The target is a DUF3303 domain-containing protein from Actinomycetes.

Target sequence: MLFHIKQSHAPADCPFGSGGSRSLFDGDHPDVTVHGYWLAFPQHTTYLVVETDDIAHLQAFLKPGAGVTLCEITPVSDRPVAPHR

Starting binder sequence: MSDRELVEEIARRIFGDVKAEKEFRSEGDNYVYILKIGQFKLILRVPKEVVESQEKIDAFVDQFQ

Backbone model:
């Protein structure tokens, strides 16, 4: 299942100079595939598209940023929705 | 079934049984269902037209399967 993640932090908690935005998630998690990673640096926000088969893997994936980030996660699809109107 | 109960079942079909604090909202043309899992929010937006028929519900769920 594909998920979009909006991961934000307060300016006071910015990881710049201590590992950057990449330090806020476990990009090497064996059960989470990162399809995309984009920075909105002026807004202290990272956008990700990830794939996993269990929501528990998302908790582990986001654990490095726990306590300093707000994460909004939504399921997304890369498949065409059939016309139904 | 109420529209809320239909959305709750849609979420269960997509995510499985998730033990989390849950919030249901009506926002314009969408229902918004939120699962609060630790420090993150899992957000499902369901167009209100989807709950009008089982065919639309099934098509909506199927896009995530």
């Amino acid at each position: 299942m594909l998920f979009h993640i909006k991961q934000s932090h307060a300016p006071a908690d910015c990881p710049f100079g201590s590992g950057g935005s990449r330090s806020l998630f476990d990009g090497d998690h064996p059960d989470v595939t990162v399809h995309g990673y984009w920075l909105a640096f002026p807004q202290h926000t990272t956008y990700l598209v990830v794939e996993t088969d269990d929501i528990a893997h998302l908790q582990a994936f986001l654990k490095p940023g726990a306590g300093v980030t707000l994460c909004e996660i939504t399921p997304v699809s890369d498949r065409p929705v059939a016309p139904h109107r | 079934m109420s529209d809320r109960e239909l959305v709750e079942e849609i979420a269960r079909r997509i995510f499985g049984d998730v033990k989390a604090e849950k919030e249901f909202r009506s926002e314009g043309d969408n229902y918004v269902y939120i699962l609060k899992i630790g420090q993150f929010k899992l957000i499902l937006r369901v167009p209100k037209e989807v709950v009008e028929s089982q065919e639309k519900i099934d098509a909506f769920v199927d896009q995530f399967q």

Every structure and outcome described here is a computational prediction, and none has been tested by experiment.

Carrying E49→W, the binder is predicted to attach to the target more firmly. In the binder's second helix, E49 only grazes H84 and R85 at the target's C-terminal end, whereas the tryptophan lies against the neighboring V81, A82 and P83. A broad ring probably suits that nonpolar stretch better than a carboxylate does. This becomes the best design so far.

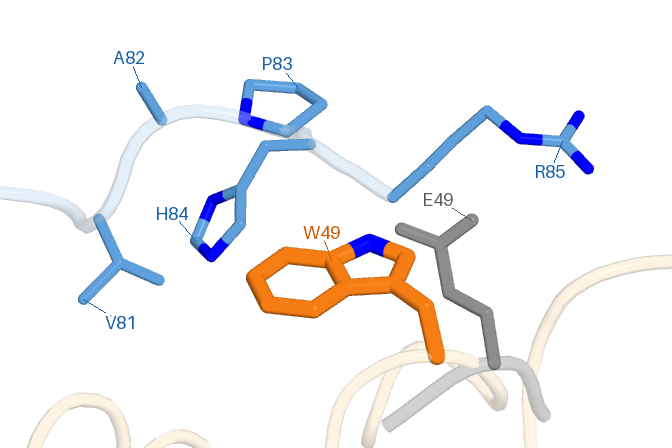
E49→W beside target residues V81 to R85, with the old side chain in gray, the new one in orange and the target's residues in blue. Here and below, any dashes link polar atoms that lie close in one sampled model; some don't hold up in repeat predictions, and the text doesn't count them.

E52→Q leaves the binder an about equally good one in the prediction. Further along the same helix, neither glutamate nor glutamine keeps a steady contact with the target, so removing the charge seems to matter little. The substitution is not kept.

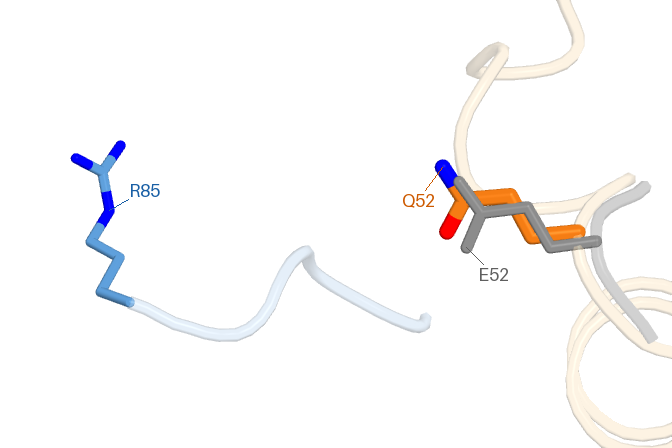
E52→Q, shown with target residue R85.

A change is made to the binder's third helix: F64→D. The predicted outcome for binding is a steep decline. The phenylalanine rests against the target's M1, P75, V76 and S77, and with aspartate the binder can no longer be placed reliably. A small, charged group is presumably a poor substitute for a ring on this largely nonpolar patch. F64 stays.

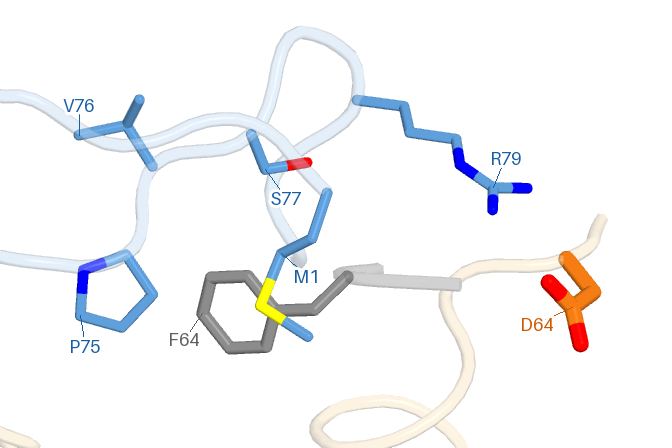
F64→D laid onto the earlier design's pose, with target residues M1, P75, V76, S77 and R79.

With F15→I, the binder is expected to hold the target far less firmly. From the binder's first helix, F15 spans the target's M1, F3, I55 and P75, while isoleucine reaches only I55. Nearby, the binder's L42 trades the target's F3 for P75. Being hydrophobic is apparently not enough here without the ring's reach and shape, and F15 is retained.

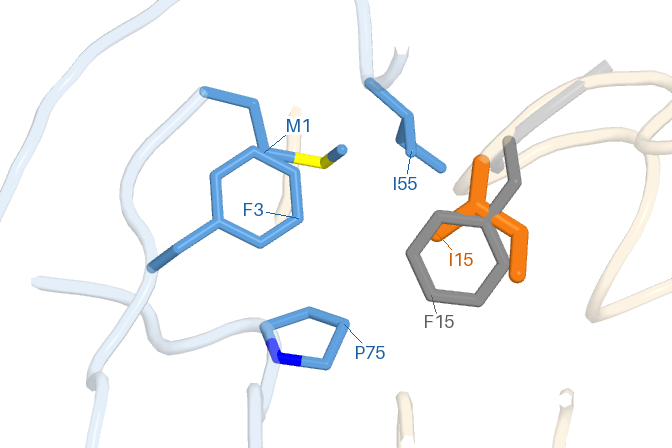
F15→I among target residues M1, F3, I55 and P75.

I43→S leaves the binder weaker in the model. This residue belongs to the binder's third strand, which pairs with a target strand through backbone hydrogen bonds. Serine keeps the bond to the target's I73 and makes one to T74, but loses isoleucine's side-chain contact with E72. That lost packing may be the cost, and serine also favors strands less than isoleucine does. The substitution is dropped.

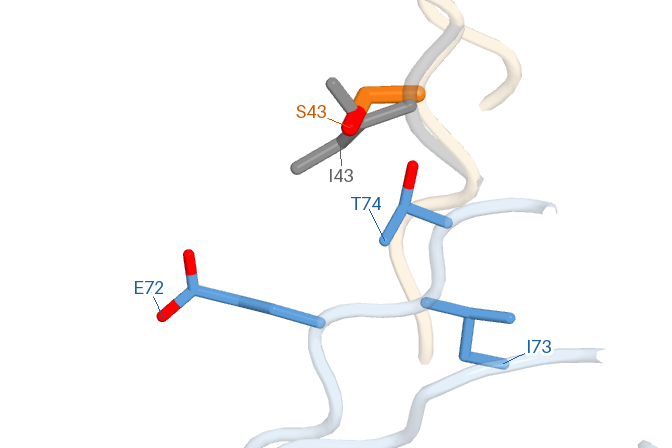
I43→S alongside target residues E72, I73 and T74.

One residue earlier in that strand, the change is L42→F, and the computed outcome for binding is an improvement. Leucine contacts the target's F3, I55 and I73; phenylalanine gives up F3 but reaches L58 in the target's helix. The binder's I14 and V18 also gain contacts with the target's P75 and I55 respectively, although its F15 loses M1. The larger ring seems to fill the hydrophobic space between the target's helix and strand more fully. The best design so far now carries W49 and F42.

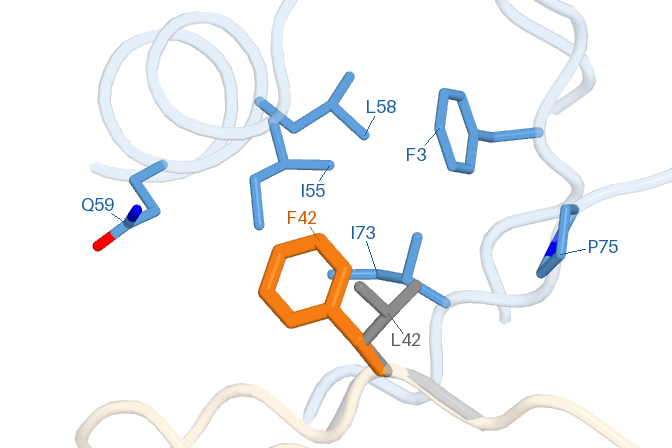
L42→F among target residues F3, I55, L58, Q59, I73 and P75.

Carrying F64→S, the binder is predicted to attach far less firmly. As with aspartate, the ring that covers the target's M1 and P75 to S77 is gone, and the model settles on no trustworthy arrangement of the complex. Since serine is neutral, charge alone is unlikely to explain the earlier result, and the missing ring is the common factor. F64 is kept.

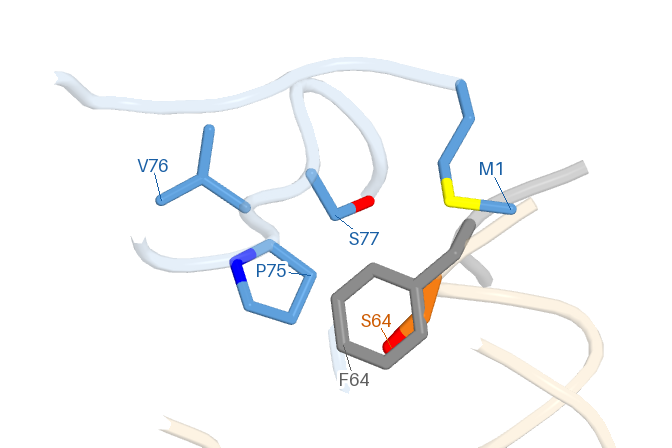
F64→S, with target residues M1, P75, V76 and S77.

W49→S makes for a weaker binder, by prediction. Serine has no lasting contact with the target where tryptophan covers V81, A82 and P83, and the binder's Q63 also loses a hydrogen bond to the backbone of the target's V81. This suggests that the earlier gain comes from the tryptophan itself more than from removing glutamate. W49 remains.

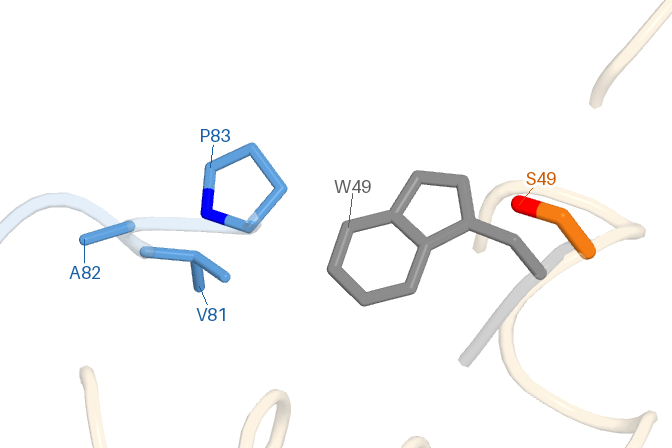
W49→S beside target residues V81, A82 and P83.

Back in the binder's first helix, the change is F15→M. The modelled outcome for binding is a large decline. In the best design so far, F15 sits against the target's F3, I55 and P75, whereas methionine merely brushes I55. With neither a branched nor a flexible aliphatic chain standing in for it, the flat aromatic ring looks important, and it stays.

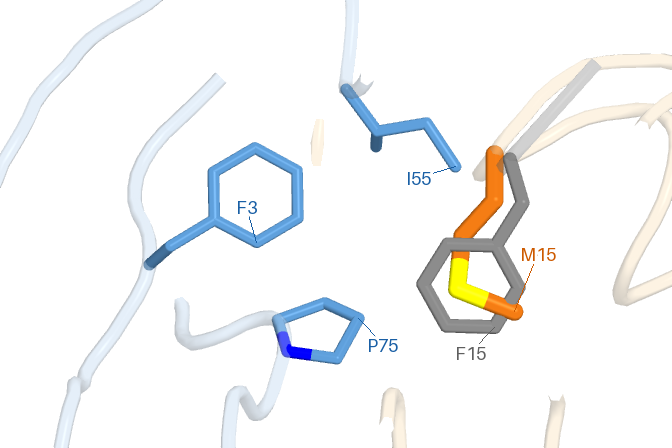
F15→M among target residues F3, I55 and P75.

With L44→F in its third strand, the binder is expected to attach much less firmly. Leucine hardly reaches the target's P75, and phenylalanine does make proper contact with it. Elsewhere, however, the binder's W49 loses the target's V81 and A82, and its F64 loses M1. The extra bulk may shift neighboring parts of the binder out of position, giving up more than it gains. L44 is retained.

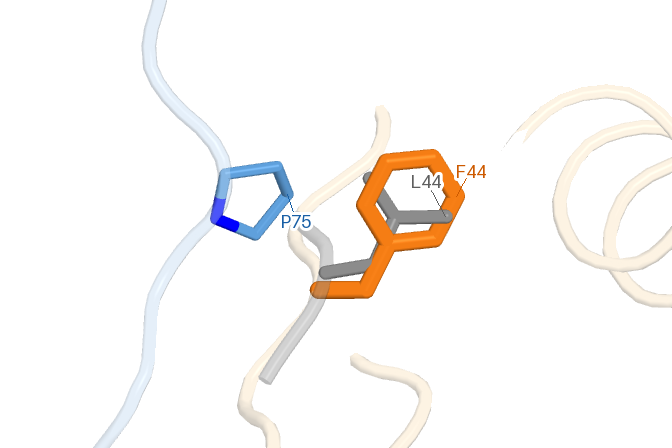
L44→F next to target residue P75.

I14→A leaves the binder far weaker in the prediction. From the first helix, isoleucine contacts the target's M1 and P75, while alanine only skims M1. The binder's W49 also comes away from the target's V81 and A82, and its Q63 loses the hydrogen bond to V81. A methyl group probably leaves a gap in the hydrophobic center of the interface, so I14 stays.

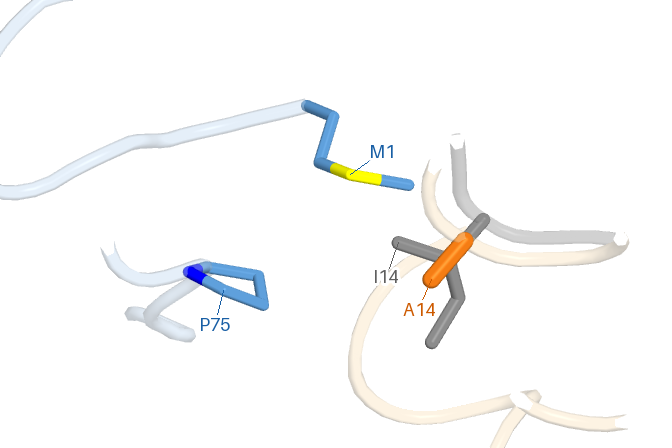
I14→A, with target residues M1 and P75.

The next change to the binder is F42→V, and the predicted outcome for binding is a decline. Valine keeps the target's I73 but falls short of I55 and L58. The binder's I14, F15 and I37 also lose the target's P75, I55 and Q59, respectively, as though the large ring helps seat its neighbors. F42 is kept.

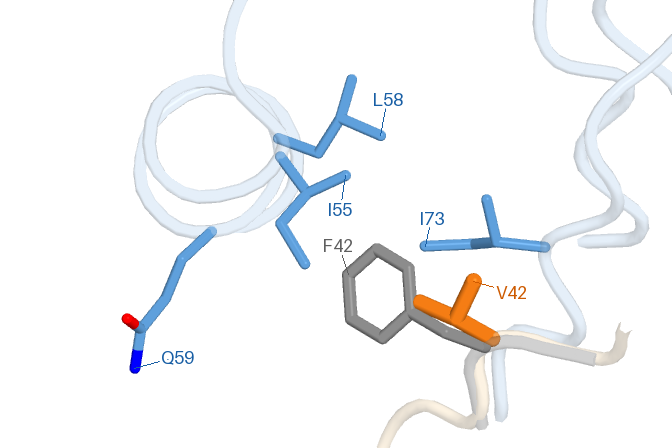
F42→V among target residues I55, L58, Q59 and I73.

Carrying F64→Q, the binder is computed to attach far less firmly. Glutamine lies near the target's M1, L2, P75 to S77 and R79, but touches them only lightly. New contacts from the binder's K41 to the target's E72, and from its Q63 to R79, do not compensate. Even a longer polar side chain appears unable to replace the nonpolar face of F64, which remains.

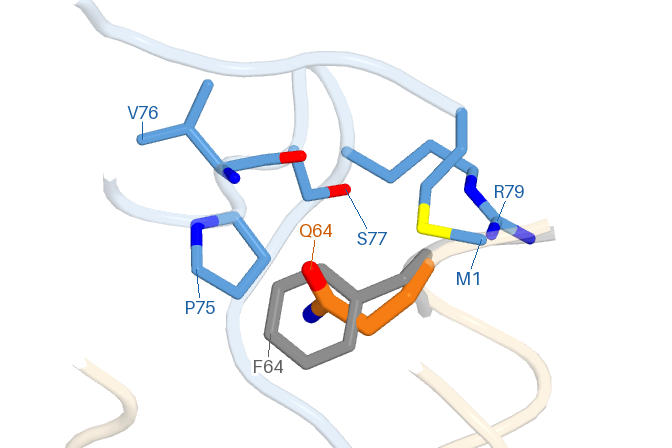
F64→Q, with target residues M1, P75, V76, S77 and R79.

F42→M yields a weaker binder in the model. Methionine contacts the target's F3 and I73 but misses I55 and L58 on the helix. The binder's I14 again loses the target's P75, and its F15 loses F3 and I55. A flexible chain seems not to organize this cluster as the rigid ring does, and the substitution is set aside.

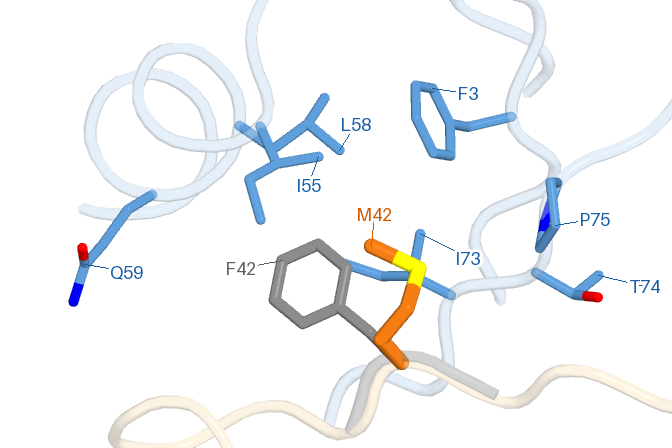
F42→M among target residues F3, I55, L58, Q59, I73, T74 and P75.

A change is made near the start of the binder's third strand: F40→L. The expected outcome for binding is an improvement. Leucine keeps phenylalanine's contacts with the target's Q59, L62 and C71 and adds I73, while the binder's Q39 gains the target's L70. The binder's W49 and Q63 lose contacts with the target's A82 and V81, respectively. The smaller side chain may nest more easily between the target's helix and strand now that position 42 holds a ring. L40 joins W49 and F42 in the best design so far.

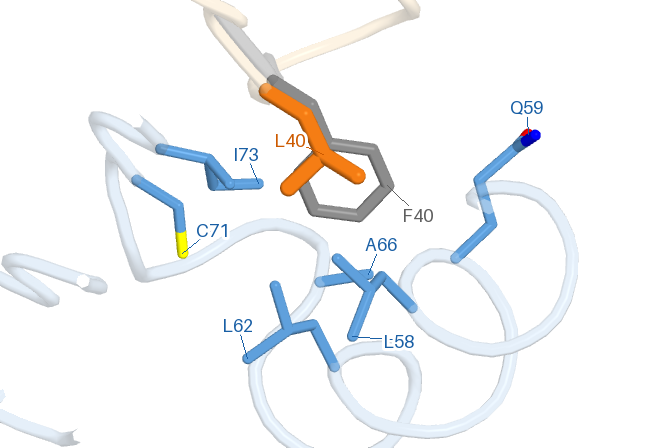
F40→L among target residues L58, Q59, L62, A66, C71 and I73.

With Q39→N, the binder is predicted to attach more firmly. In the loop leading into the third strand, glutamine hydrogen-bonds to the backbone of the target's G67 and lies against G67 and L70. Asparagine instead rests against A66 and hydrogen-bonds to both the backbone and side chain of T69, while the backbone pairing with C71 persists. The shorter amide appears better placed for the polar groups of this target loop. N39 is carried forward.

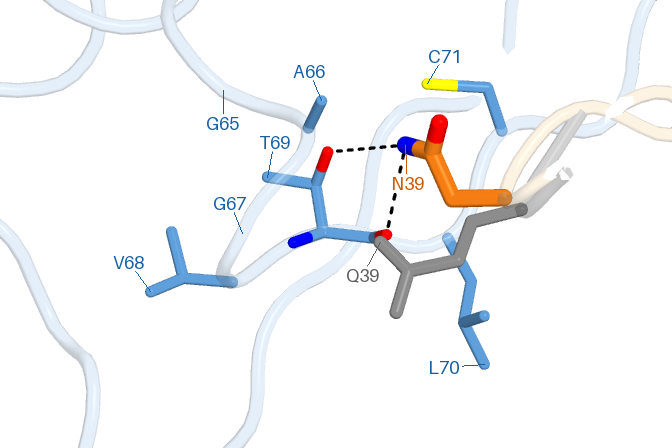
Q39→N beside target residues G65 to C71.

F42→V, now alongside L40 and N39, again leaves the binder weaker by prediction. This time valine touches the target's I55 as well as I73, but still misses L58. The binder's I14 loses the target's P75, and its I43 loses a backbone hydrogen bond to T74. Of the residues tried at 42, only phenylalanine reaches L58, which may explain its advantage, and it stays.

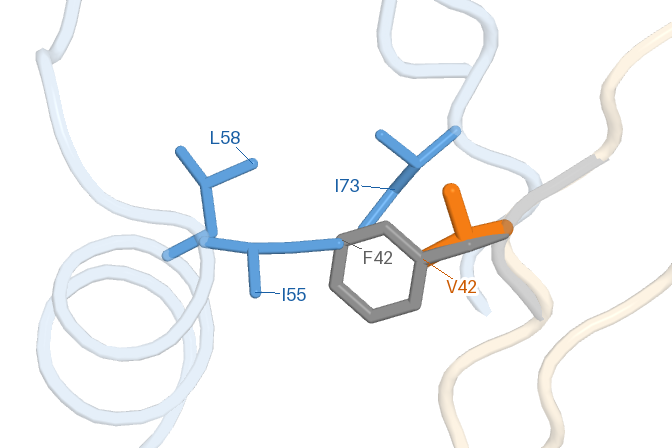
F42→V, with target residues I55, L58 and I73.

In the binder's first helix, the change is F15→Y. The predicted outcome for binding is essentially no change. Tyrosine meets the target's F3, I55 and P75 just as phenylalanine does, which supports the idea that the aromatic ring is what counts. The hydroxyl brings no evident benefit, and F15 is retained.

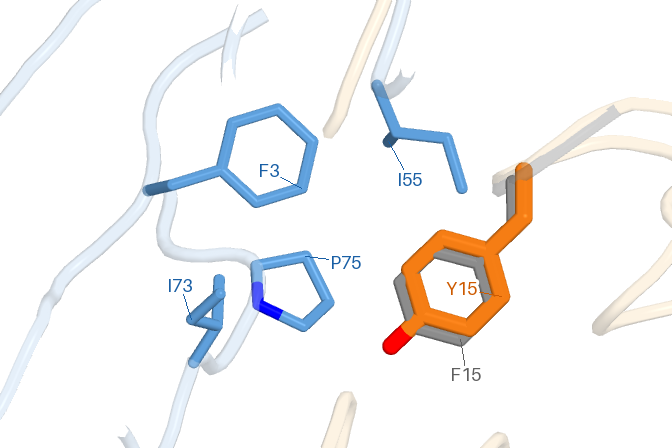
F15→Y among target residues F3, I55, I73 and P75.

The best design overall combines Q39→N, F40→L, L42→F and E49→W. It is predicted to bind far better than the starting design, and its interface is modelled with confidence.

Final binder sequence: MSDRELVEEIARRIFGDVKAEKEFRSEGDNYVYILKIGNLKFILRVPKWVVESQEKIDAFVDQFQ

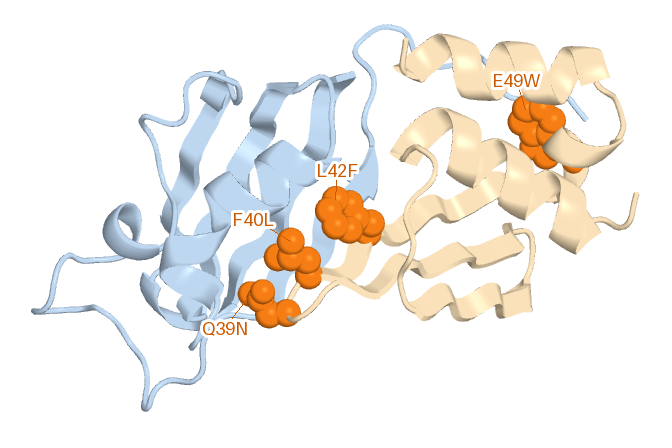
The whole final complex, with the target in pale blue, the binder in pale orange and the side chains that differ from the start as orange spheres.

Against this target, the predictions favor a binder strand that pairs with the backbone of the target's C71 and I73, surrounded by well-fitted hydrophobic side chains. On the binder, they favor isoleucine at 14 and an aromatic ring at 15, together covering the target's M1, F3, I55 and P75. They favor phenylalanine at 42, reaching the target's I55, L58 and I73, and at 64, over M1 and P75 to S77. Toward the edges, the preferred binder residues are asparagine at 39 for the target's T69, isoleucine at 43 against E72, and tryptophan at 49 near P83.

The substitutions to avoid, by these predictions, are polar residues at the binder's position 64, aliphatic ones at 15 or 42, alanine at 14, and serine at 43 or 49. More bulk does not always help, since leucine is favored over phenylalanine at both 40 and 44.